Researcher: The target is a MerR family DNA-binding transcriptional regulator from Actinomycetes, and the design is a 79-residue minibinder.

Target sequence: MTTTSFIDTQHLLTVRDVAVDSGVAPSAVRFYERHGVITAARTPGNQRRFASSAACQVRVAKLAQRVGFTVREIAEIFDDLPDDPQPGDWNRISEHLVASAERRLEELTRAVDSMRAGGRLCDLNDALEAE

Starting binder: PSALYERFKKLFLPDYEKEFARLVVFLSPEQRRELEARMDELLRRLEENRDNDDKEFFDRIGDDFSNLIDEAEELIENA

Predicted complex (target, then binder):
């Protein structure tokens, strides 16, 4: 993946632009860049610049974390995202996130049901694995 | 004060100050004093421009804050 499309240089966003557009602090934008969720090009002055898709990637990353994805998992999912994502690319990401979230919800539901059944907490993981 | 100044102070400045404070504790005393002087200068420039309406000014000073944070991080990584 490359963020250096020369056609889009005047559409590059600053850290602050991405922060505003995604609803996070500048430090969160730098955090996501360090962990590979978004990718920055660097100016001659070593300033980070982002493609216009970066704010959407941050918004999606926030959602994914709320449903239990780690930052590492999110970065891996975004590795397959092209530089100029099309609606079909986002549909594939959405389907993957939904399927994974549904599995996590099922696992959580089973864990809650086991806790309600009144067994010892230290034994519950073994019971869930037997199911 | 201009809307751009108030927006910058509300949305970005606290995060820059918090990150800078977090990072300088890992620097040598000499490095810390140097970078703190640069942070103080940026804060003075920002306040001197409280009535400035020029978006380009706030983009540039924002880049200057970001570069200072990046430099602090780089010094720690190279220690």
């Amino acid at each position: 993946m490359t963020t250096t499309s020369f056609i889009d240089t005047q559409h590059l966003l600053t850290v602050r632009d991405v922060a505003v557009d995604s609803g996070v602090a500048p430090s969160a934008v730098r955090f996501y860049e360090r962990h590979g969720v978004i990718t920055a090009a660097r100016t001659p002055g070593n300033q980070r610049r982002f493609a216009s898709s970066a704010a959407c990637q941050v918004r999606v990353a926030k959602l994914a974390q709320r449903v239990g994805f780690t930052v590492r998992e999110i970065a891996e999912i975004f590795d397959d995202l092209p530089d100029d994502p099309q609606p079909g690319d986002w549909n594939r990401i959405s389907e993957h996130l939904v399927a994974s979230a549904e599995r996590r919800l099922e696992e959580l539901t089973r864990a809650v049901d086991s806790m309600r059944a009144g067994g010892r907490l230290c034994d519950l993981n073994d019971a869930l694995e037997a199911e | 004060p201009s809307a751009l100044y108030e927006r910058f102070k509300k949305l970005f400045l606290p995060d820059y100050e918090k990150e800078f404070a977090r990072l300088v504790v890992f620097l040598s005393p000499e490095q810390r004093r140097e970078l703190e002087a640069r942070m103080d200068e940026l804060l003075r420039r920002l306040e001197e421009n409280r009535d400035n309406d020029d978006k380009e000014f706030f983009d540039r000073i924002g880049d200057d804050f970001s570069n200072l944070i990046d430099e602090a991080e780089e010094l720690i990584e190279n220690a």

Where do they meet?

Modeller: The site is rich in arginine. It includes the target's helical residues R16, V20, P26, S27, R30 and R34, and strand residues R42, Q47, R48 and R49. Binder helices 1 and 3 face it. Every structure and outcome here is computed, with no measured affinity behind it.

Researcher: Comparing each variant with the best design so far, the reference, what does D to M at binder position 15 do?

Modeller: D15, in helix 1, rests against target A25, P26 and S27, hydrogen bonding to S27 and its backbone. Predicted binding is greatly reduced. No reliable pose emerges, plausibly because methionine cannot replace those bonds.

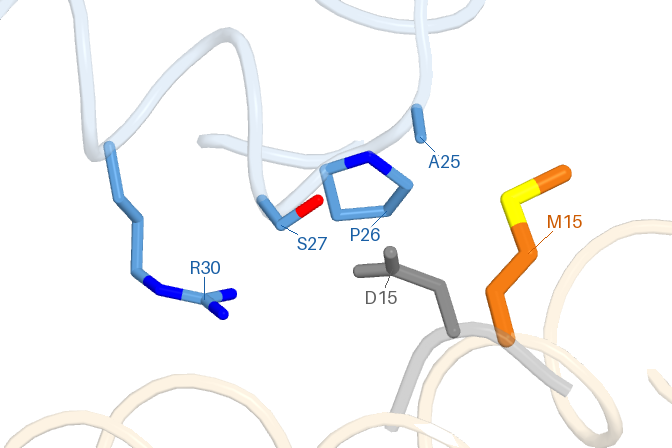
D to M at position 15 near target A25, P26 and S27, with the old side chain gray, the new orange and target residues blue. Each close-up shows one of several predicted models, with close polar atoms joined by dashes; the text goes by what most predictions agree on, which may be fewer bonds.

Researcher: And G to E at position 62 with D to H at position 63?

Modeller: In helix 3, G62's backbone hydrogen bonds to target R16, while D63 forms salt bridges with R16 and R49 and touches Q47. The predicted effect is negative. E62 now lies against target R16, and H63 against T14 and Q47. The lost polar bonds may be responsible, though neither change is isolated.

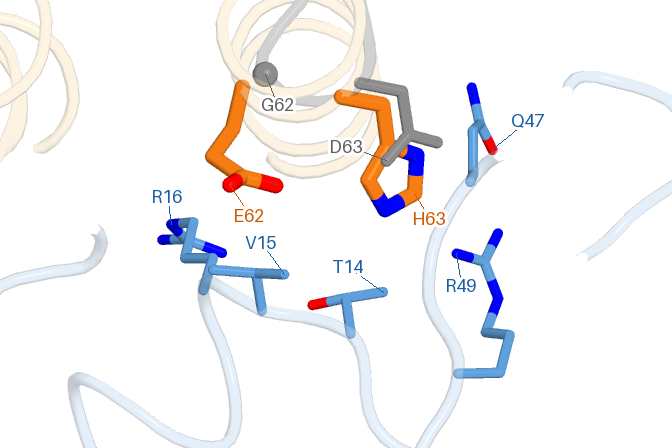
G to E at position 62 and D to H at position 63, near target R16, Q47 and R49.

Researcher: What about Y to I at position 16 with S to D at position 66?

Modeller: Binder Y16 hydrogen bonds to target R16, which S66 only brushes. Together, the changes are expected to hurt. I16 grazes target R30, and D66 forms a salt bridge with it, perhaps too little to offset losing the tyrosine's bond.

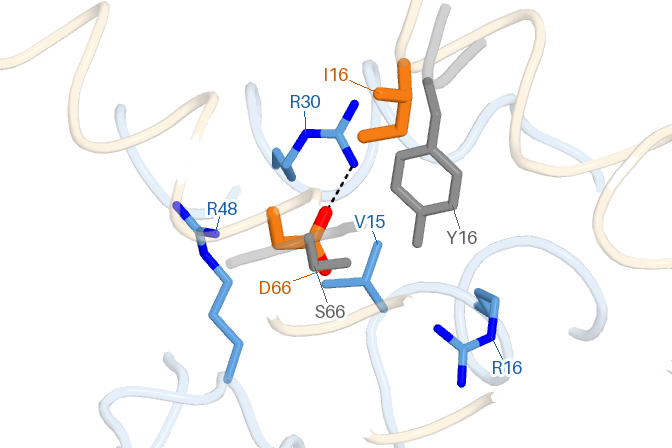
Y to I at position 16 and S to D at position 66, near target R16 and R30.

Researcher: F to L at position 12?

Modeller: F12, in helix 1, nestles against target R16, V20 and P26. The change is predicted to be very harmful, leaving no dependable pose. Leucine is also hydrophobic, but probably cannot cover this patch as the ring does.

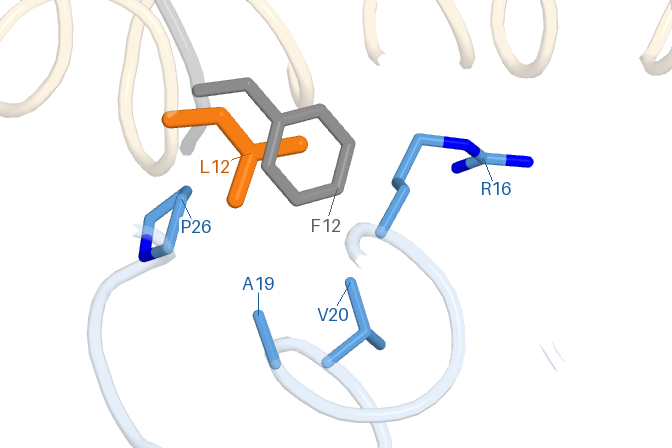
F to L at position 12, near target R16, V20 and P26.

Researcher: How about D to L at position 15 with D to V at position 63?

Modeller: These aspartates engage target S27 and the R16/R49 pair, respectively. The predicted effect is strongly negative, and the binder's placement becomes uncertain. Presumably nonpolar side chains suit these polar partners poorly.

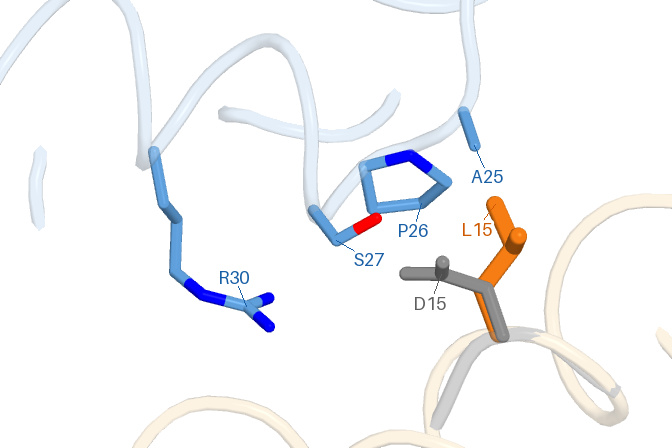
D to L at position 15, overlaid on the reference pose near target P26 and S27.

Researcher: K to R at position 10 with D to P at position 53?

Modeller: Neither K10, in helix 1, nor D53, in a loop, consistently touches the target. Predicted binding is improved, and this variant becomes the reference. The new residues make no lasting contact either, so contacts don't explain it. Proline might stiffen the loop, but either change could be responsible.

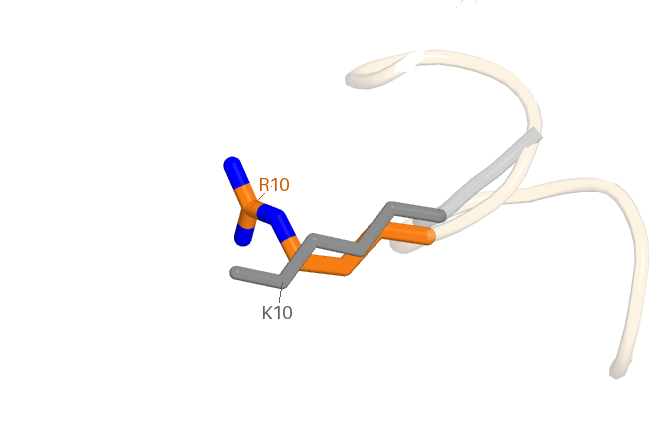
K to R at position 10, with no target residue nearby.

Researcher: What happens with L to A at position 11?

Modeller: L11 only skims target V20 and P26. The change is expected to hurt badly, with no trustworthy pose. Such light contacts hardly explain that; leucine may support the binder's own packing beside F12.

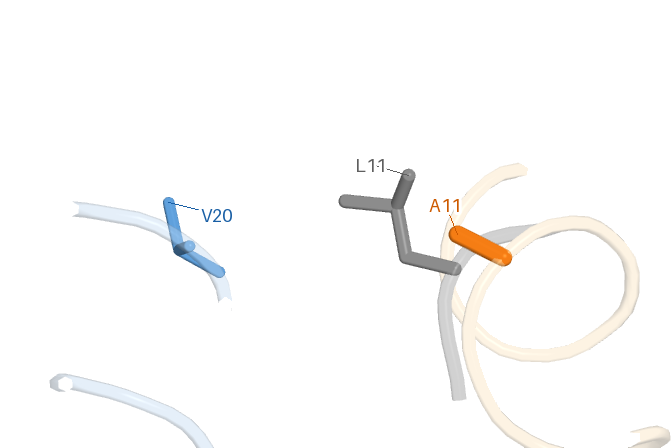
L to A at position 11, near target V20.

Researcher: And Y to T at position 16?

Modeller: Y16 still hydrogen bonds to target R16 in the reference. Predicted binding is reduced. T16 bonds to target R30 instead, and binder D59 and G62 lose their backbone bonds to R16. The longer tyrosine may help hold that arginine in place.

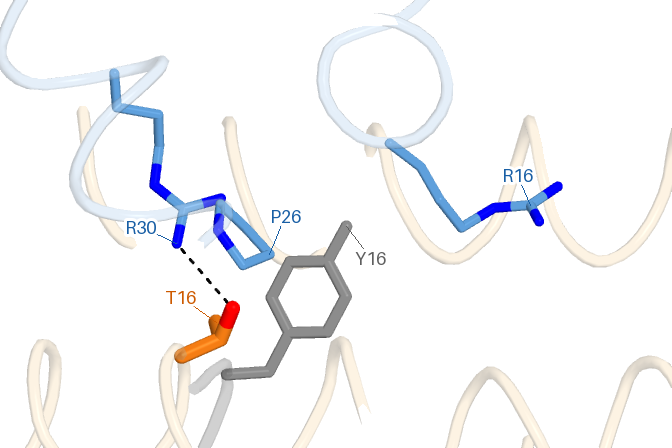
Y to T at position 16, near target R16, P26 and R30.

Researcher: E to A at position 56?

Modeller: E56, in helix 3, has no persistent partner on the target. The predicted effect is large and negative, and the binder cannot be placed reliably. Direct contacts offer no explanation.

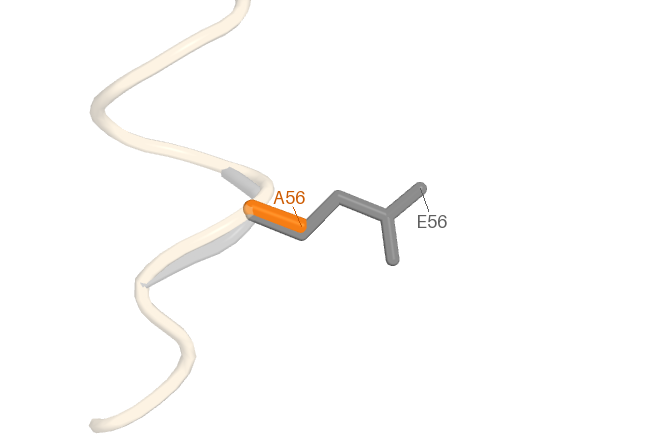
E to A at position 56, overlaid on the reference pose, with no target residue nearby.

Researcher: What of F to Y at position 58 with N to Q at position 78?

Modeller: Both sit in helix 3 without sustained target contact. The pair is predicted to be harmful. Y58 just reaches target R16 and Q78 stays clear, leaving the cause uncertain.

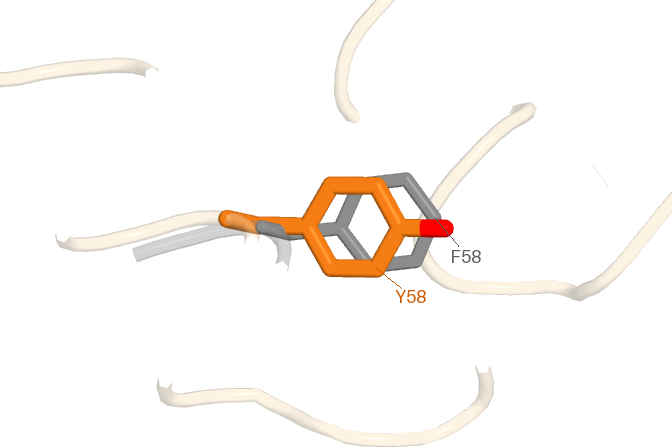
F to Y at position 58, with no target residue close enough to draw.

Researcher: And S to D at position 66 alone?

Modeller: S66, in helix 3, only brushes target R16. Predicted binding is greatly improved, making this the new reference. D66 lies against target V15 and R30 and forms salt bridges with both R16 and R30, while binder D70 and E73 give up theirs to R30. A carboxylate between two arginines likely explains the gain. It also suggests that isoleucine at position 16 was the earlier liability, although that variant had a different background.

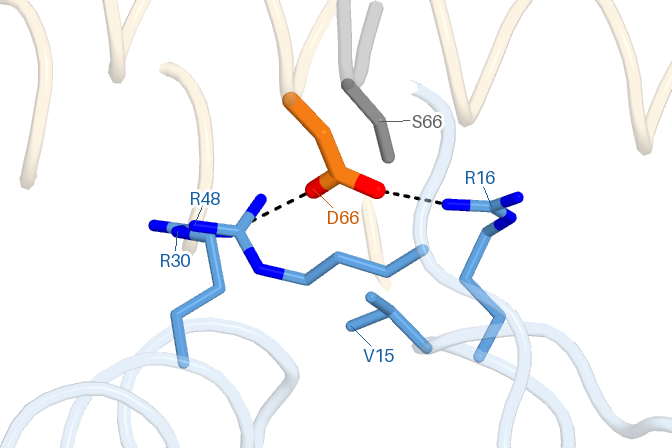
S to D at position 66, near target V15, R16 and R30.

Researcher: D to E at position 15 with N to D at position 67?

Modeller: D15 hydrogen bonds to target S27, and N67 lightly touches target G45, N46 and Q47. This variant is expected to hurt. E15 keeps contact with A25 and P26 but loses the S27 bonds, while D67 grazes only N46. Glutamate may be too long, though its effect is not isolated.

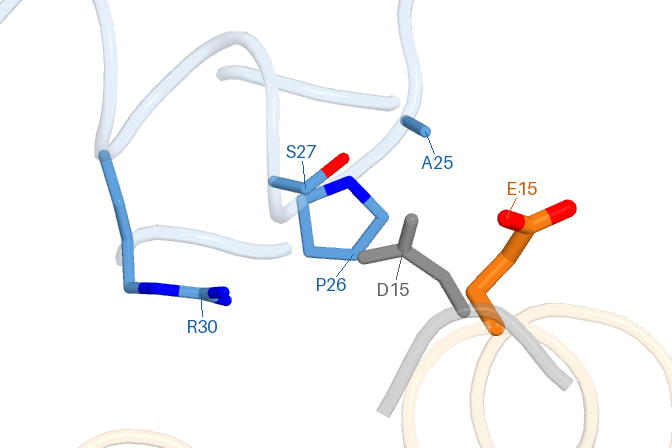
D to E at position 15, near target A25, P26 and S27.

Researcher: What does D to K at position 66 do?

Modeller: D66 bridges target R16 and R30. The change is predicted to be severely harmful. No credible pose remains, probably because lysine puts positive charge between two arginines.

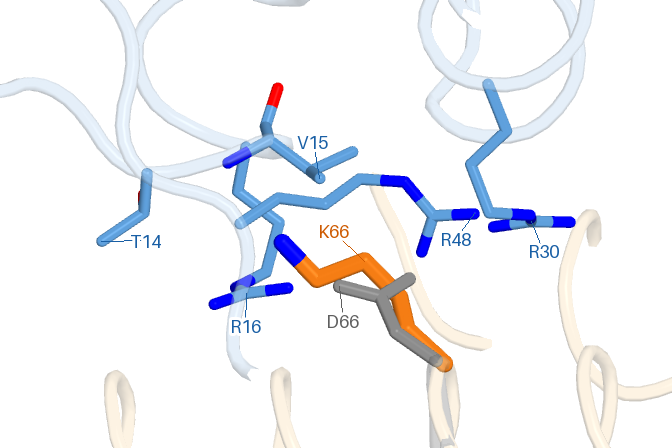
D to K at position 66, overlaid on the reference pose near target R16 and R30.

Researcher: D to F at position 66 with E to T at position 73?

Modeller: D66 pairs with those same arginines, and E73 with target R34. Predicted binding is sharply reduced. F66 contacts target V15, V29, R30 and R48, and T73 hydrogen bonds to R30, but binder Y16 and D59 lose their bonds to R16. Added packing seems a poor substitute for charge pairing.

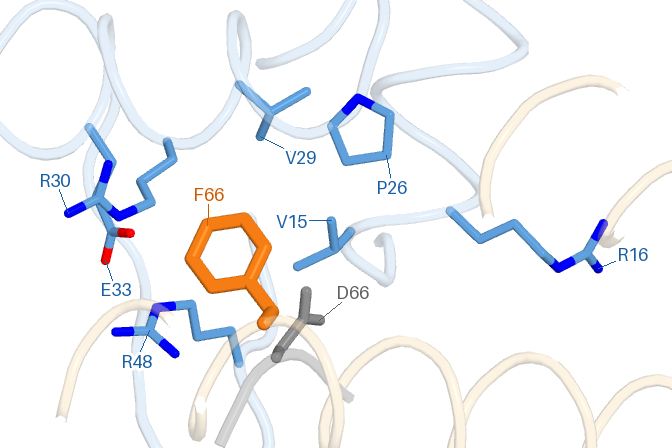
D to F at position 66, near target V15, V29, R30 and R48.

Researcher: How about D to E at position 15 with K to E at position 55?

Modeller: D15 bonds to target S27, and K55 forms a salt bridge with target D17. The predicted effect is strongly negative, with no settled pose. Repulsion between E55 and D17 could compound a poor fit at position 15.

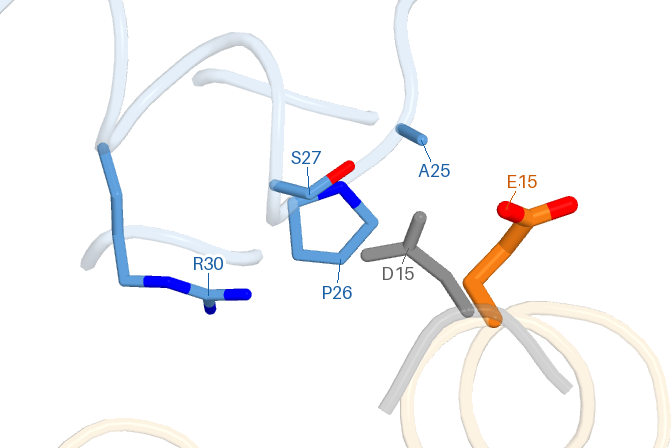
D to E at position 15, beside target A25, P26 and S27.

Researcher: F to Q at position 26?

Modeller: Binder F26, in helix 1, makes no regular contact with the target. Predicted binding is essentially unchanged. Glutamine makes none either, which probably explains the tolerance.

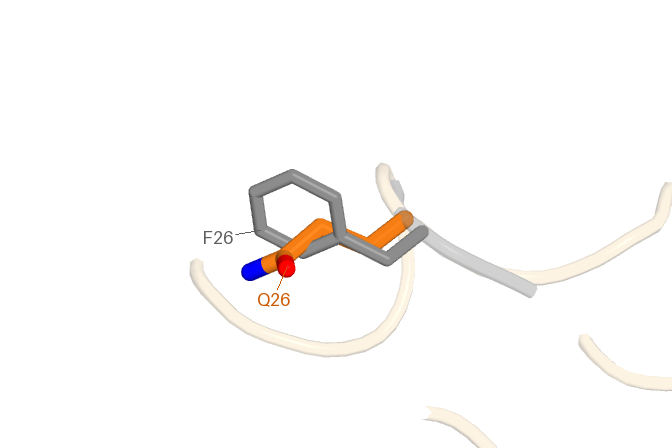
F to Q at position 26, with no target residue nearby.

Researcher: And R to Q at position 45 with E to A at position 73?

Modeller: R45, in helix 2, lies off the interface, while E73 pairs with target R34. The changes are predicted to be about harmless, and the reference stands. Neither new residue engages the target. Binder E77 also pairs with R34 in the reference, perhaps making E73 dispensable.

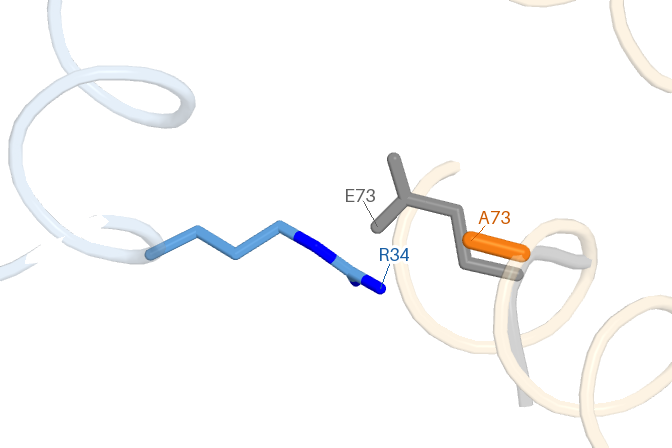
E to A at position 73, near target R34.

Researcher: Which design is best overall, and what does this target want?

Modeller: The best carries K to R at position 10, D to P at position 53 and S to D at position 66. Its predicted binding is greatly improved over the start, with a confidently modelled interface.

Final binder: PSALYERFKRLFLPDYEKEFARLVVFLSPEQRRELEARMDELLRRLEENRDNPDKEFFDRIGDDFDNLIDEAEELIENA

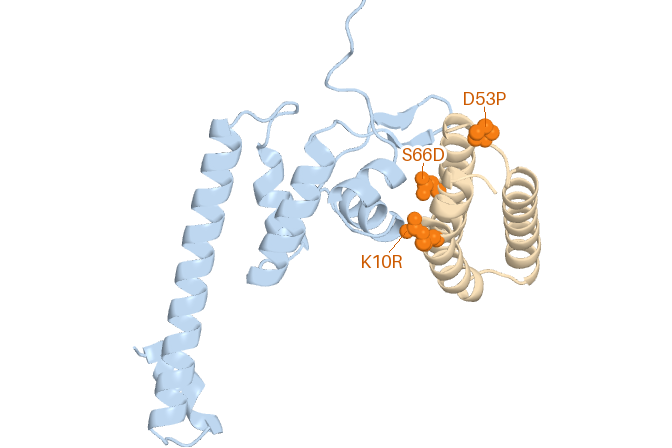
The final complex, with the target pale blue, the binder pale orange and side chains that differ from the start as orange spheres.

Modeller: The predictions favor an acidic helix 3 facing the target's arginines, with D66 between R16 and R30, D63 pairing with R16 and R49, and D70 with R48. On helix 1, they favor aromatic F12 over target R16, V20 and P26, a short carboxylate at position 15 for target S27, and Y16 reaching target R16.

They argue against positive charge at position 66, methionine at position 15 and smaller residues at positions 12 and 16. Paired changes also cast doubt on glutamate at position 15, an aromatic ring at position 66 and replacing D63 or K55. Finally, they favor keeping binder L11 and E56, so sparse contact with the target does not make a position safe to change.